# Designing a nanobody against ribosomal protein bS6

The target is small ribosomal subunit protein bS6 from Endomicrobiia: MNYESIFIISPEVPAEKIEELTTKAVKIIEDSKGTFKMSQQFGKKRFAYPINKLREGSYVYTEFSGNGETVNALESFFKFNDLIVRFLTVKIEKKKVVAKKTAKSEPQAAKTTNDKGEIK

The starting nanobody, numbered sequentially rather than by an antibody scheme: QVQLVESGGGLVQAGGSLRLSCAASGITVSDLALAWYRQDPGKQRALVARIGLLGRTYYDDSVKGRFTISRDNAKNTVHLQMNSLKPEDTAVYYCNAIDMFEMGEYWGQGTQVTVSS

Backbone model:
Amino acid sequence: MNYESIFIISPEVPAEKIEELTTKAVKIIEDSKGTFKMSQQFGKKRFAYPINKLREGSYVYTEFSGNGETVNALESFFKFNDLIVRFLTVKIEKKKVVAKKTAKSEPQAAKTTNDKGEIK
Amino acid sequence: QVQLVESGGGLVQAGGSLRLSCAASGITVSDLALAWYRQDPGKQRALVARIGLLGRTYYDDSVKGRFTISRDNAKNTVHLQMNSLKPEDTAVYYCNAIDMFEMGEYWGQGTQVTVSS
């Protein structure tokens, strides 16, 4: 299955550390049976509303393929990293090829994962 | 206020073409991951086509080669060009947008496409 993910890094984090965090995310994807496709930094952007008293953050976008294990590993990395403010992963349903017996086909399931961020 | 308004649905003979449009207001389509879904009576919405934030496209196998999703940043719209239509394409088509930066999801109200034999 194909995924898009975006994660927000605290605004004080310097560029080389952002690159380090991105490299770690790529490694987690590949170590979890996924395939990294691309990433892009969108830079620092203001939030519509403050998050943890922050008014902005640095955005990183990535595309990858994998499965639920890949997504779980990546999102665990985001959840347990103090430098990550928020994240969202969007699933592209319906892979062809072999017999499709999976009933999970709705993108709203990926939308709810960022609500489990325990950061206060 | 974010709104998505679909247009371009209607009745067409098999083999014909339709172009669906989804006009966005209150948000810029260049910031969105955009998709078209369709819903058959009594079924859940199913993904038809998707265009990611950076322009990569994905198609359901049943429409690949016949349908094309595109984004028009100047008009703030997303389109679904539907060629070689089949009766099986008859459904309500929904525009979907995910704001990858504000992490919100939006849906249009749907547009009916009916393909006659």
């Amino acid at each position: 299955m194909n995924y898009e993910s975006i994660f927000i890094i605290s605004p004080e984090v310097p560029a080389e550390k952002i690159e380090e965090l991105t490299t770690k995310a790529v490694k987690i994807i590949e170590d979890s049976k996924g395939t990294f496709k691309m990433s892009q930094q969108f830079g620092k952007k203001r939030f519509a509303y403050p998050i943890n008293k922050l008014r902005e953050g640095s955005y990183v976008y990535t595309e990858f393929s994998g499965n639920g294990e890949t997504v779980n590993a990546l999102e665990s990395f985001f959840k347990f990293n103090d430098l990550i403010v928020r994240f969202l992963t969007v699933k592209i349903e319906k892979k062809k090829v072999v017999a499709k017996k999976t009933a999970k086909s709705e993108p709203q399931a990926a939308k709810t994962t960022n609500d489990k961020g325990e950061i206060k | 206020q974010v709104q998505l308004v679909e247009s371009g649905g209607g009745l067409v003979q098999a083999g014909g073409s339709l172009r669906l449009s989804c006009a966005a207001s209150g948000i810029t389509v260049s910031d969105l991951a955009l998709a078209w879904y369709r819903q058959d009576p009594g079924k859940q919405r199913a993904l038809v086509a998707r265009i990611g934030l950076l322009g990569r496209t994905y198609y359901d196998d049943s429409v690949k080669g016949r349908f094309t999703i595109s984004r028009d940043n100047a008009k703030n719209t997303v389109h679904l060009q539907m060629n070689s239509l089949k009766p099986e394409d008859t459904a309500v088509y929904y525009c979907n947008a995910i704001d990858m930066f504000e992490m919100g999801e939006y849906w249009g109200q749907g547009t009916q496409v009916t393909v006659s034999s």

Every structure and binding outcome here comes from computation, not measurement.

## Side chains of CDR3 and CDR2

The first candidate puts lysine in place of Ile98 in the binder's CDR3, and predicted affinity falls below that of the starting design, our reference. A branched hydrocarbon becomes a flexible, positively charged chain. Neither design has a reliable modelled position on the target, so no contact accounts for the loss.

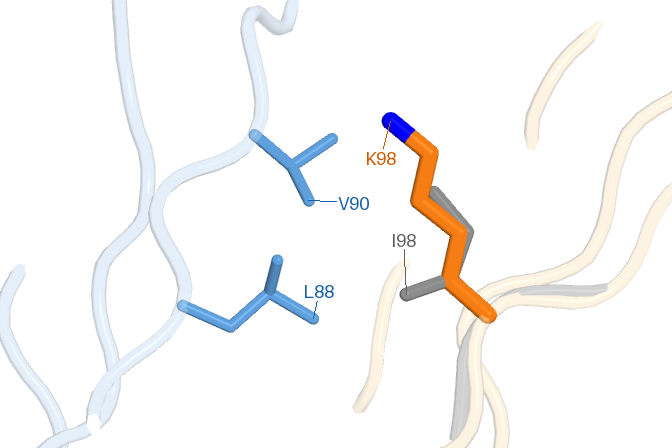
Lysine in place of Ile98 near target Leu88 and Val90, with the old binder overlaid on the new pose; the old side chain is gray, the new one orange and the target's residues blue. Here and below, any dashes link polar atoms that lie close in one sampled model; the text follows the consensus of the predictions, so the two can differ.

With arginine in place of Tyr58 in CDR2, the nanobody is predicted to be a weaker binder than the reference. Arginine can still donate hydrogen bonds, but it gives up the aromatic ring and adds a charge. The docking is uncertain before and after, leaving open which difference matters.

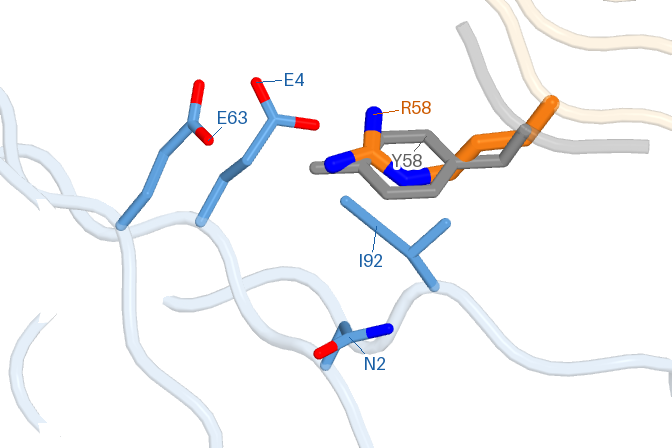
Arginine in place of Tyr58, shown with target Asn2, Glu4, Glu63 and Ile92.

Serine in place of Met100 in CDR3 gives a complex predicted to hold less tightly than the reference. Serine is short and polar, with little of methionine's capacity to fill a greasy space, although neither model is trustworthy enough to show such a space.

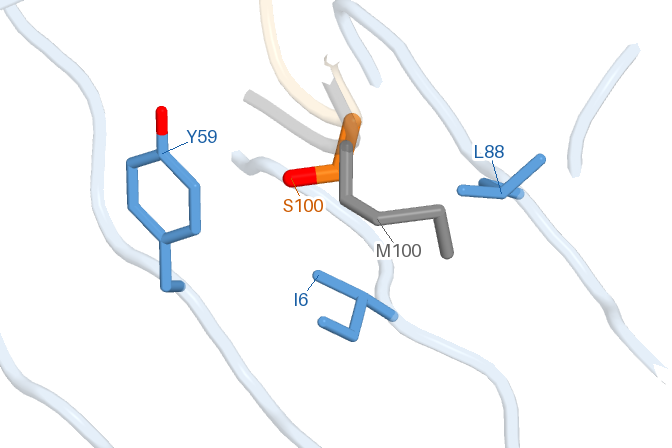
Serine in place of Met100, with the old binder overlaid, beside target Ile6, Tyr59 and Leu88.

There is reason to expect that glutamine in place of Leu53 in CDR2 makes binding weaker. An amide needs hydrogen-bond partners when buried, whereas leucine needs only a snug fit. Without a dependable pose, we cannot tell whether that cost applies here.

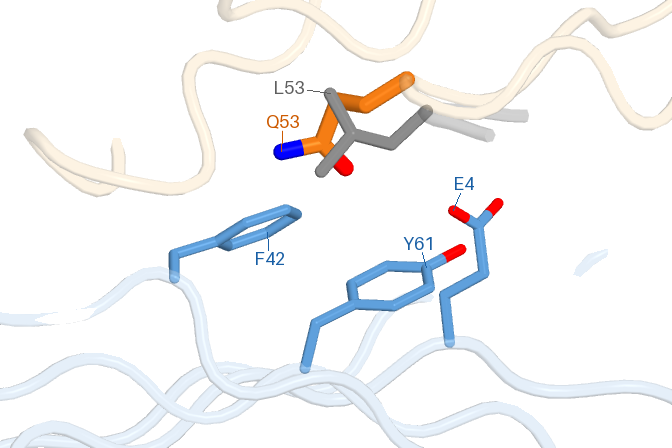
Glutamine in place of Leu53, with target Glu4, Phe42 and Tyr61.

The interface with leucine in place of Phe101 in CDR3 is predicted to be less stable. The position stays hydrophobic but loses a broad, flat ring. Its partners on the target are unresolved in both designs.

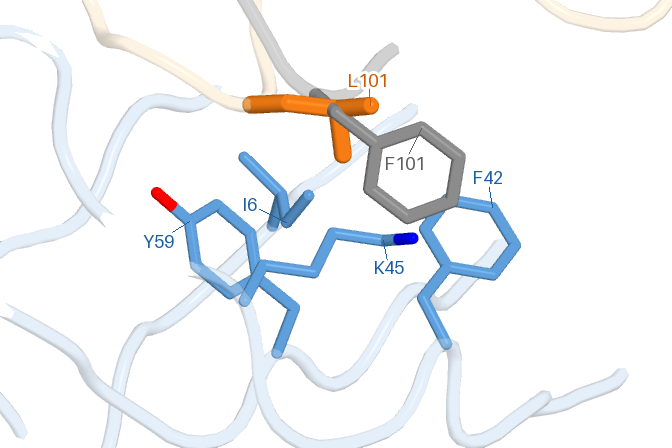
Leucine in place of Phe101, drawn with target Ile6, Phe42, Lys45 and Tyr59.

With glutamine in place of Met103, also in CDR3, computed affinity drops. The two side chains have similar reach, so the main change is polarity. Neither version docks convincingly, and the contacts offer no explanation.

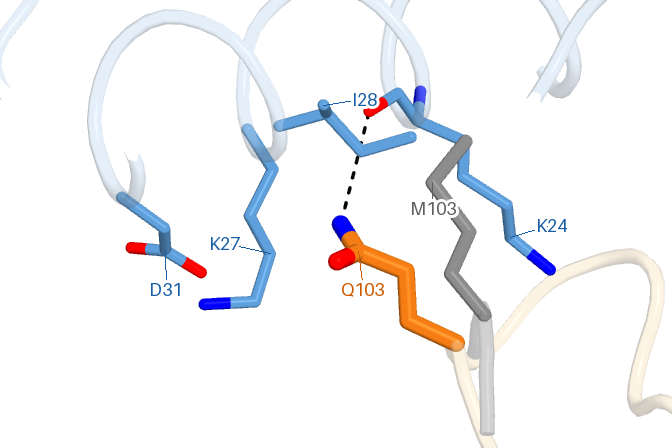
Glutamine in place of Met103, with the old binder overlaid, near target Lys24, Lys27, Ile28 and Asp31.

The candidate with tryptophan in place of Met100 is a weaker binder than the reference by prediction. Its placement, too, is uncertain. Since both a tiny side chain and a bulky one lose here, methionine's intermediate size and flexibility may be what suits the position.

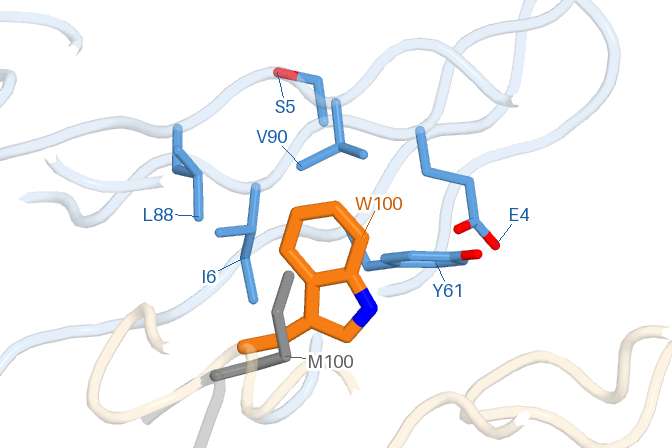
Tryptophan in place of Met100, with target Glu4, Ser5, Ile6, Tyr61, Leu88 and Val90.

With isoleucine in place of Phe101, the modelled complex binds less tightly than the reference. There are again no reliable contacts to compare. Leucine and isoleucine both fall short, which suggests that the ring's size or shape offers something beyond hydrophobicity.

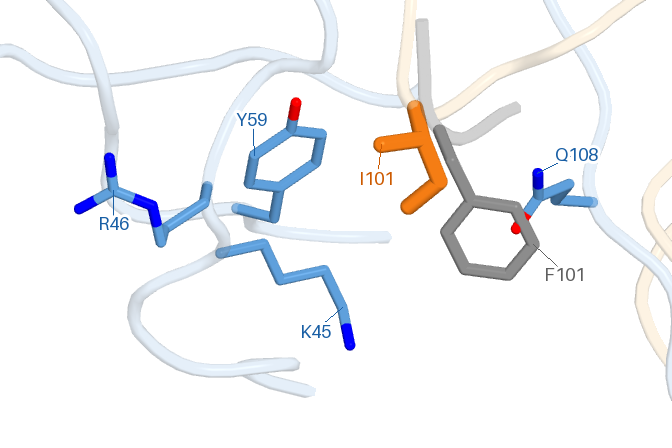
Isoleucine in place of Phe101, with the old binder overlaid, beside target Lys45, Arg46, Tyr59 and Gln108.

## Position 53 in CDR2

Isoleucine in place of Leu53 is expected to weaken binding. These residues are isomers, but isoleucine branches closer to the backbone. The poses are too uncertain to reveal a clash, so a preference for leucine's shape is only an inference.

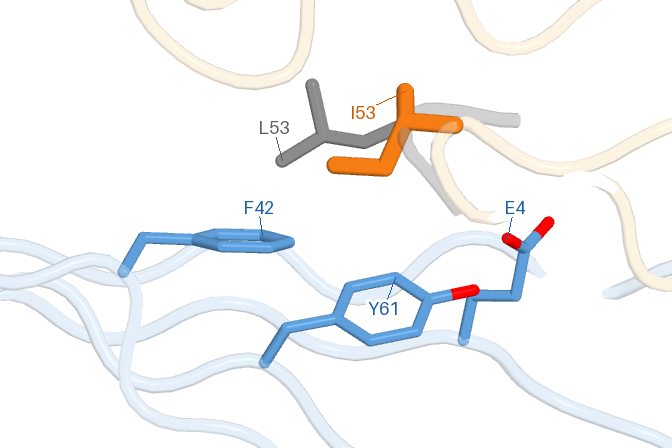
Isoleucine in place of Leu53, alongside target Glu4, Phe42 and Tyr61.

Aspartate in place of Leu53 leaves an interface that is plausibly less stable, according to the prediction. Aspartate branches where leucine does but carries a negative charge, which is costly to remove from water. No credible binding arrangement emerges to test that idea.

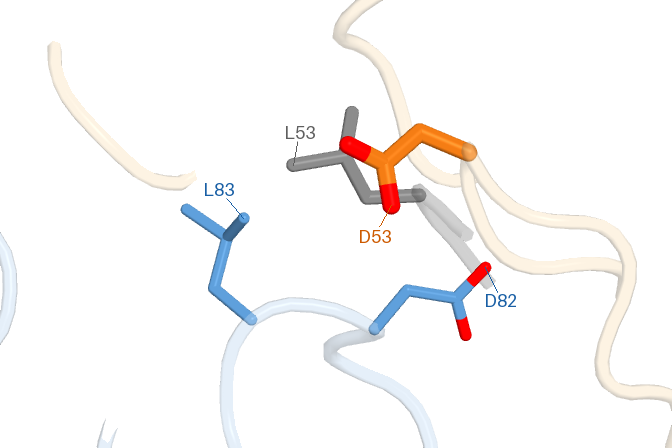
Aspartate in place of Leu53, with the old binder overlaid, near target Asp82 and Leu83.

Where asparagine stands in place of Leu53, predicted affinity declines, and the docking remains unsettled. Asparagine is neutral, so charge cannot be the whole story. Taken together, the replacements at this position suggest a need for both leucine's nonpolar character and its shape.

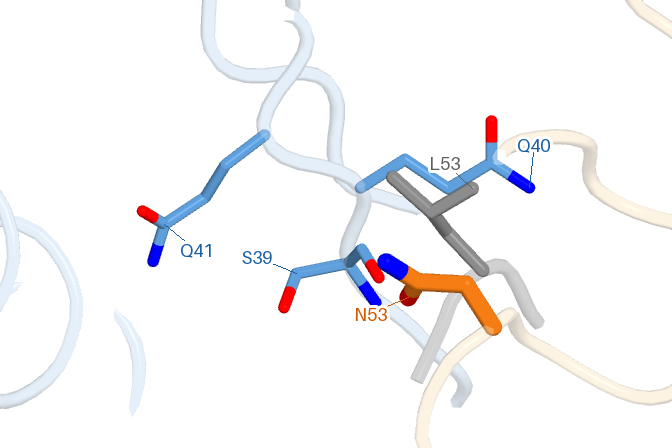
Asparagine in place of Leu53, with the old binder overlaid, near target Ser39, Gln40 and Gln41.

## Hydrophobic positions in CDR3

Set against the reference, the candidate with leucine in place of Met103 is predicted to bind more weakly. Glutamine keeps roughly the length and leucine keeps the greasiness, yet neither matches methionine. The position may need both properties, though no reliable pose confirms it.

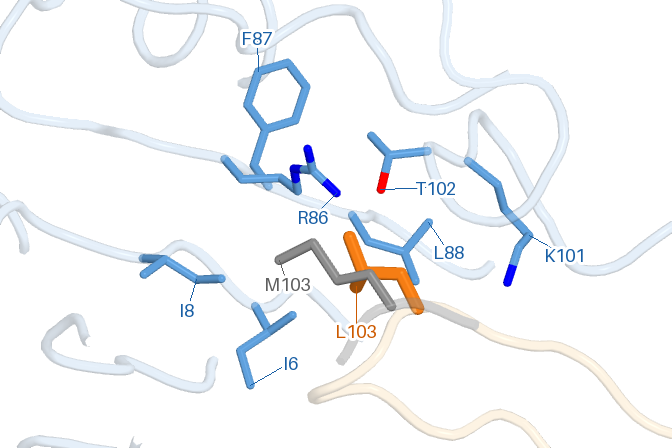
Leucine in place of Met103, with target Ile6, Ile8, Arg86, Phe87, Leu88, Lys101 and Thr102.

The complex with alanine in place of Ile98 is computed to be looser than the reference, and neither has a well-defined pose. Alanine and lysine both remove a branched hydrophobic group, which could matter for meeting the target or for supporting the loop. No replacement so far is kept, and the starting design remains the reference.

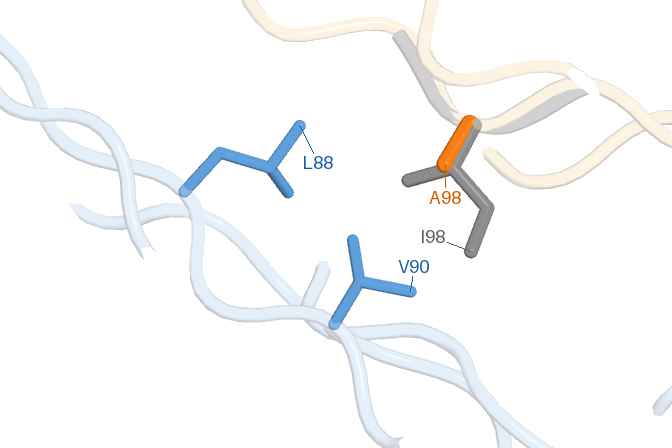
Alanine in place of Ile98, with the old binder overlaid, beside target Leu88 and Val90.

## Position 33 in CDR1

There is reason to expect that serine in place of Ala33 makes binding stronger. With alanine, the nanobody has no dependable placement. With serine it has one, and Ser33 forms a hydrogen bond to the target's Glu4, a strand residue.

Serine adds only a hydroxyl, a good donor for a carboxylate that takes up little room. That bond plausibly helps fix the binder's position against the strand. This candidate becomes the reference.

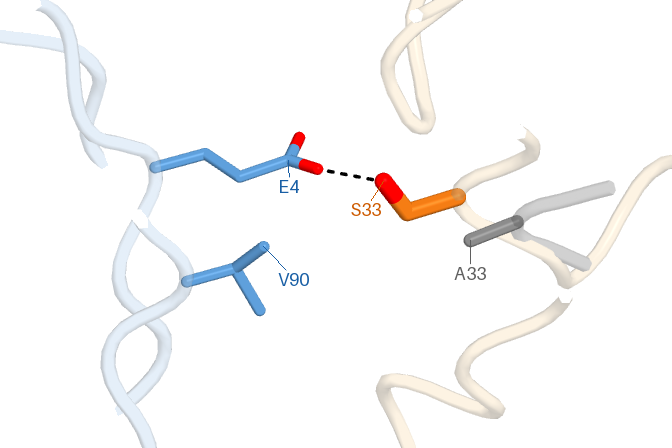
Serine in place of Ala33, shown with target Glu4 and Val90.

## CDR2 and the target's strands

With methionine in place of Leu54, the interface is predicted to be more stable than that of the Ser33 reference. Leu54 lies against the target's Met38, Gln40, Phe42 and Tyr61. Met54 keeps only Tyr61, and the binder shifts on the target.

The local contacts therefore do not explain the gain. An unbranched, flexible side chain may let the binder settle better elsewhere, but that is conjecture. Met54 joins Ser33 in the new reference.

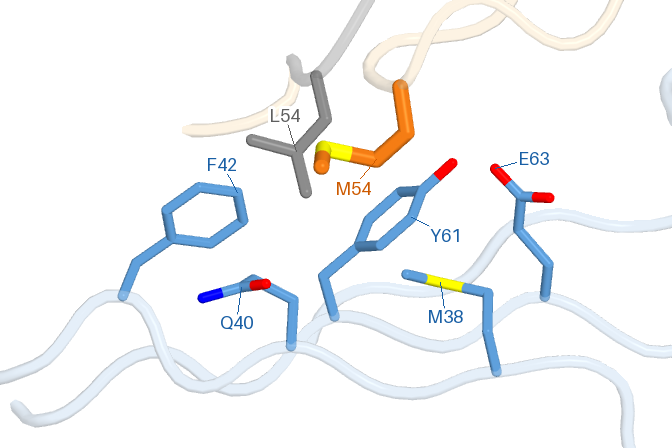
Methionine in place of Leu54, with target Met38, Gln40, Phe42, Tyr61 and Glu63.

With leucine in place of Gly52 in CDR2, predicted affinity climbs far above the reference. Glycine, which has no side chain, only grazes the target's Glu4. Leu52 rests against Glu4, Glu63 and Ile92. It probably fills vacant space, since the carbon stems of glutamates offer packing surface much as isoleucine does.

The binder shifts again, and its framework gains contacts with a target loop. Binder Tyr37 leans on target Lys96, while binder Arg45 forms a backbone-to-backbone hydrogen bond with Lys96 and sits against Val98. The large gain may thus reflect both local packing and the new orientation. Leu52 is kept.

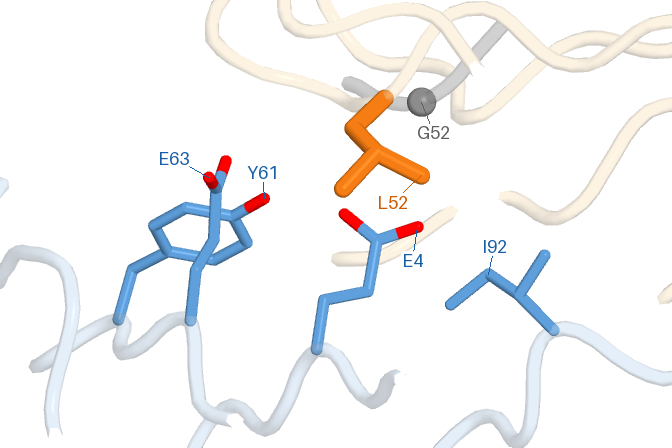
Leucine in place of Gly52, with target Glu4, Tyr61, Glu63 and Ile92.

## The whole interface

The best design combines Ser33, Leu52 and Met54. It has a confidently modelled interface and is predicted to bind far better than the start.

Its sequence is: QVQLVESGGGLVQAGGSLRLSCAASGITVSDLSLAWYRQDPGKQRALVARILLMGRTYYDDSVKGRFTISRDNAKNTVHLQMNSLKPEDTAVYYCNAIDMFEMGEYWGQGTQVTVSS

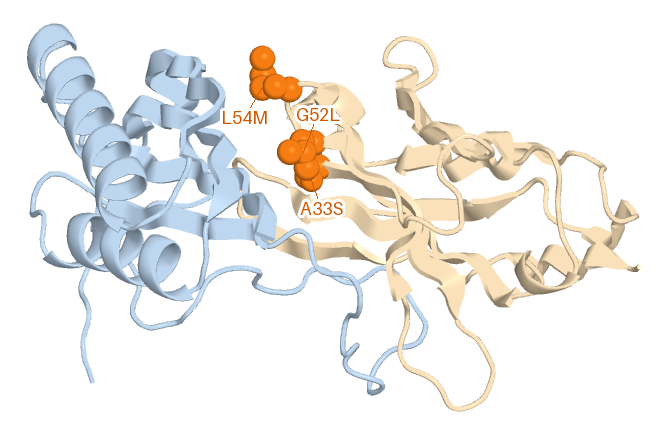
The whole final complex, with the target pale blue, the binder pale orange and the side chains that differ from the start as orange spheres.

The predictions favor a binder that covers the target's strands with well-fitted hydrophobic side chains. In CDR3, Ile98 meets target Val90, and Met100 lies across Glu4, Ile6, Tyr61 and Val90. The ring of Phe101 sits among target Ile6, Phe42, Lys45 and Tyr59, while Met103 reaches Ile8, Arg86, Phe87 and Leu88. These contacts offer a plausible reason, in hindsight, why the original residues fare best.

In CDR2, the models favor leucine at both 52 and 53, the latter against target Phe42 and Tyr61. They prefer methionine at 54, which in this complex touches target Met38, Gln40 and Phe42 as well as Tyr61. Tyrosine suits 58, where it rests on target Asn2 and Ile92 and hydrogen-bonds to Lys37.

The target's charged residues call for polar partners. Glu4 takes hydrogen bonds from the binder's small Ser33 and the backbone of Leu53. Binder Arg56 forms a salt bridge with target Glu63, and binder Glu105 with target Lys96. The framework adds backbone bonds from Arg45 and Leu47 to target Lys96 and Lys94, respectively. Binder Arg50 lies near the like-charged Lys96, a possible liability that is untested, as are the salt bridges.

The predictions argue against polar or charged side chains at 53, 98, 100 and 103, against shrinking 98, against tryptophan at 100, and against giving up the rings at 58 and 101. Even conservative hydrophobic swaps lose at 53, 101 and 103. Those comparisons all involve uncertain poses, so the firmer lesson is what the predicted gains favor: a small hydrogen-bond donor at 33, a space-filling leucine at 52 and a flexible methionine at 54.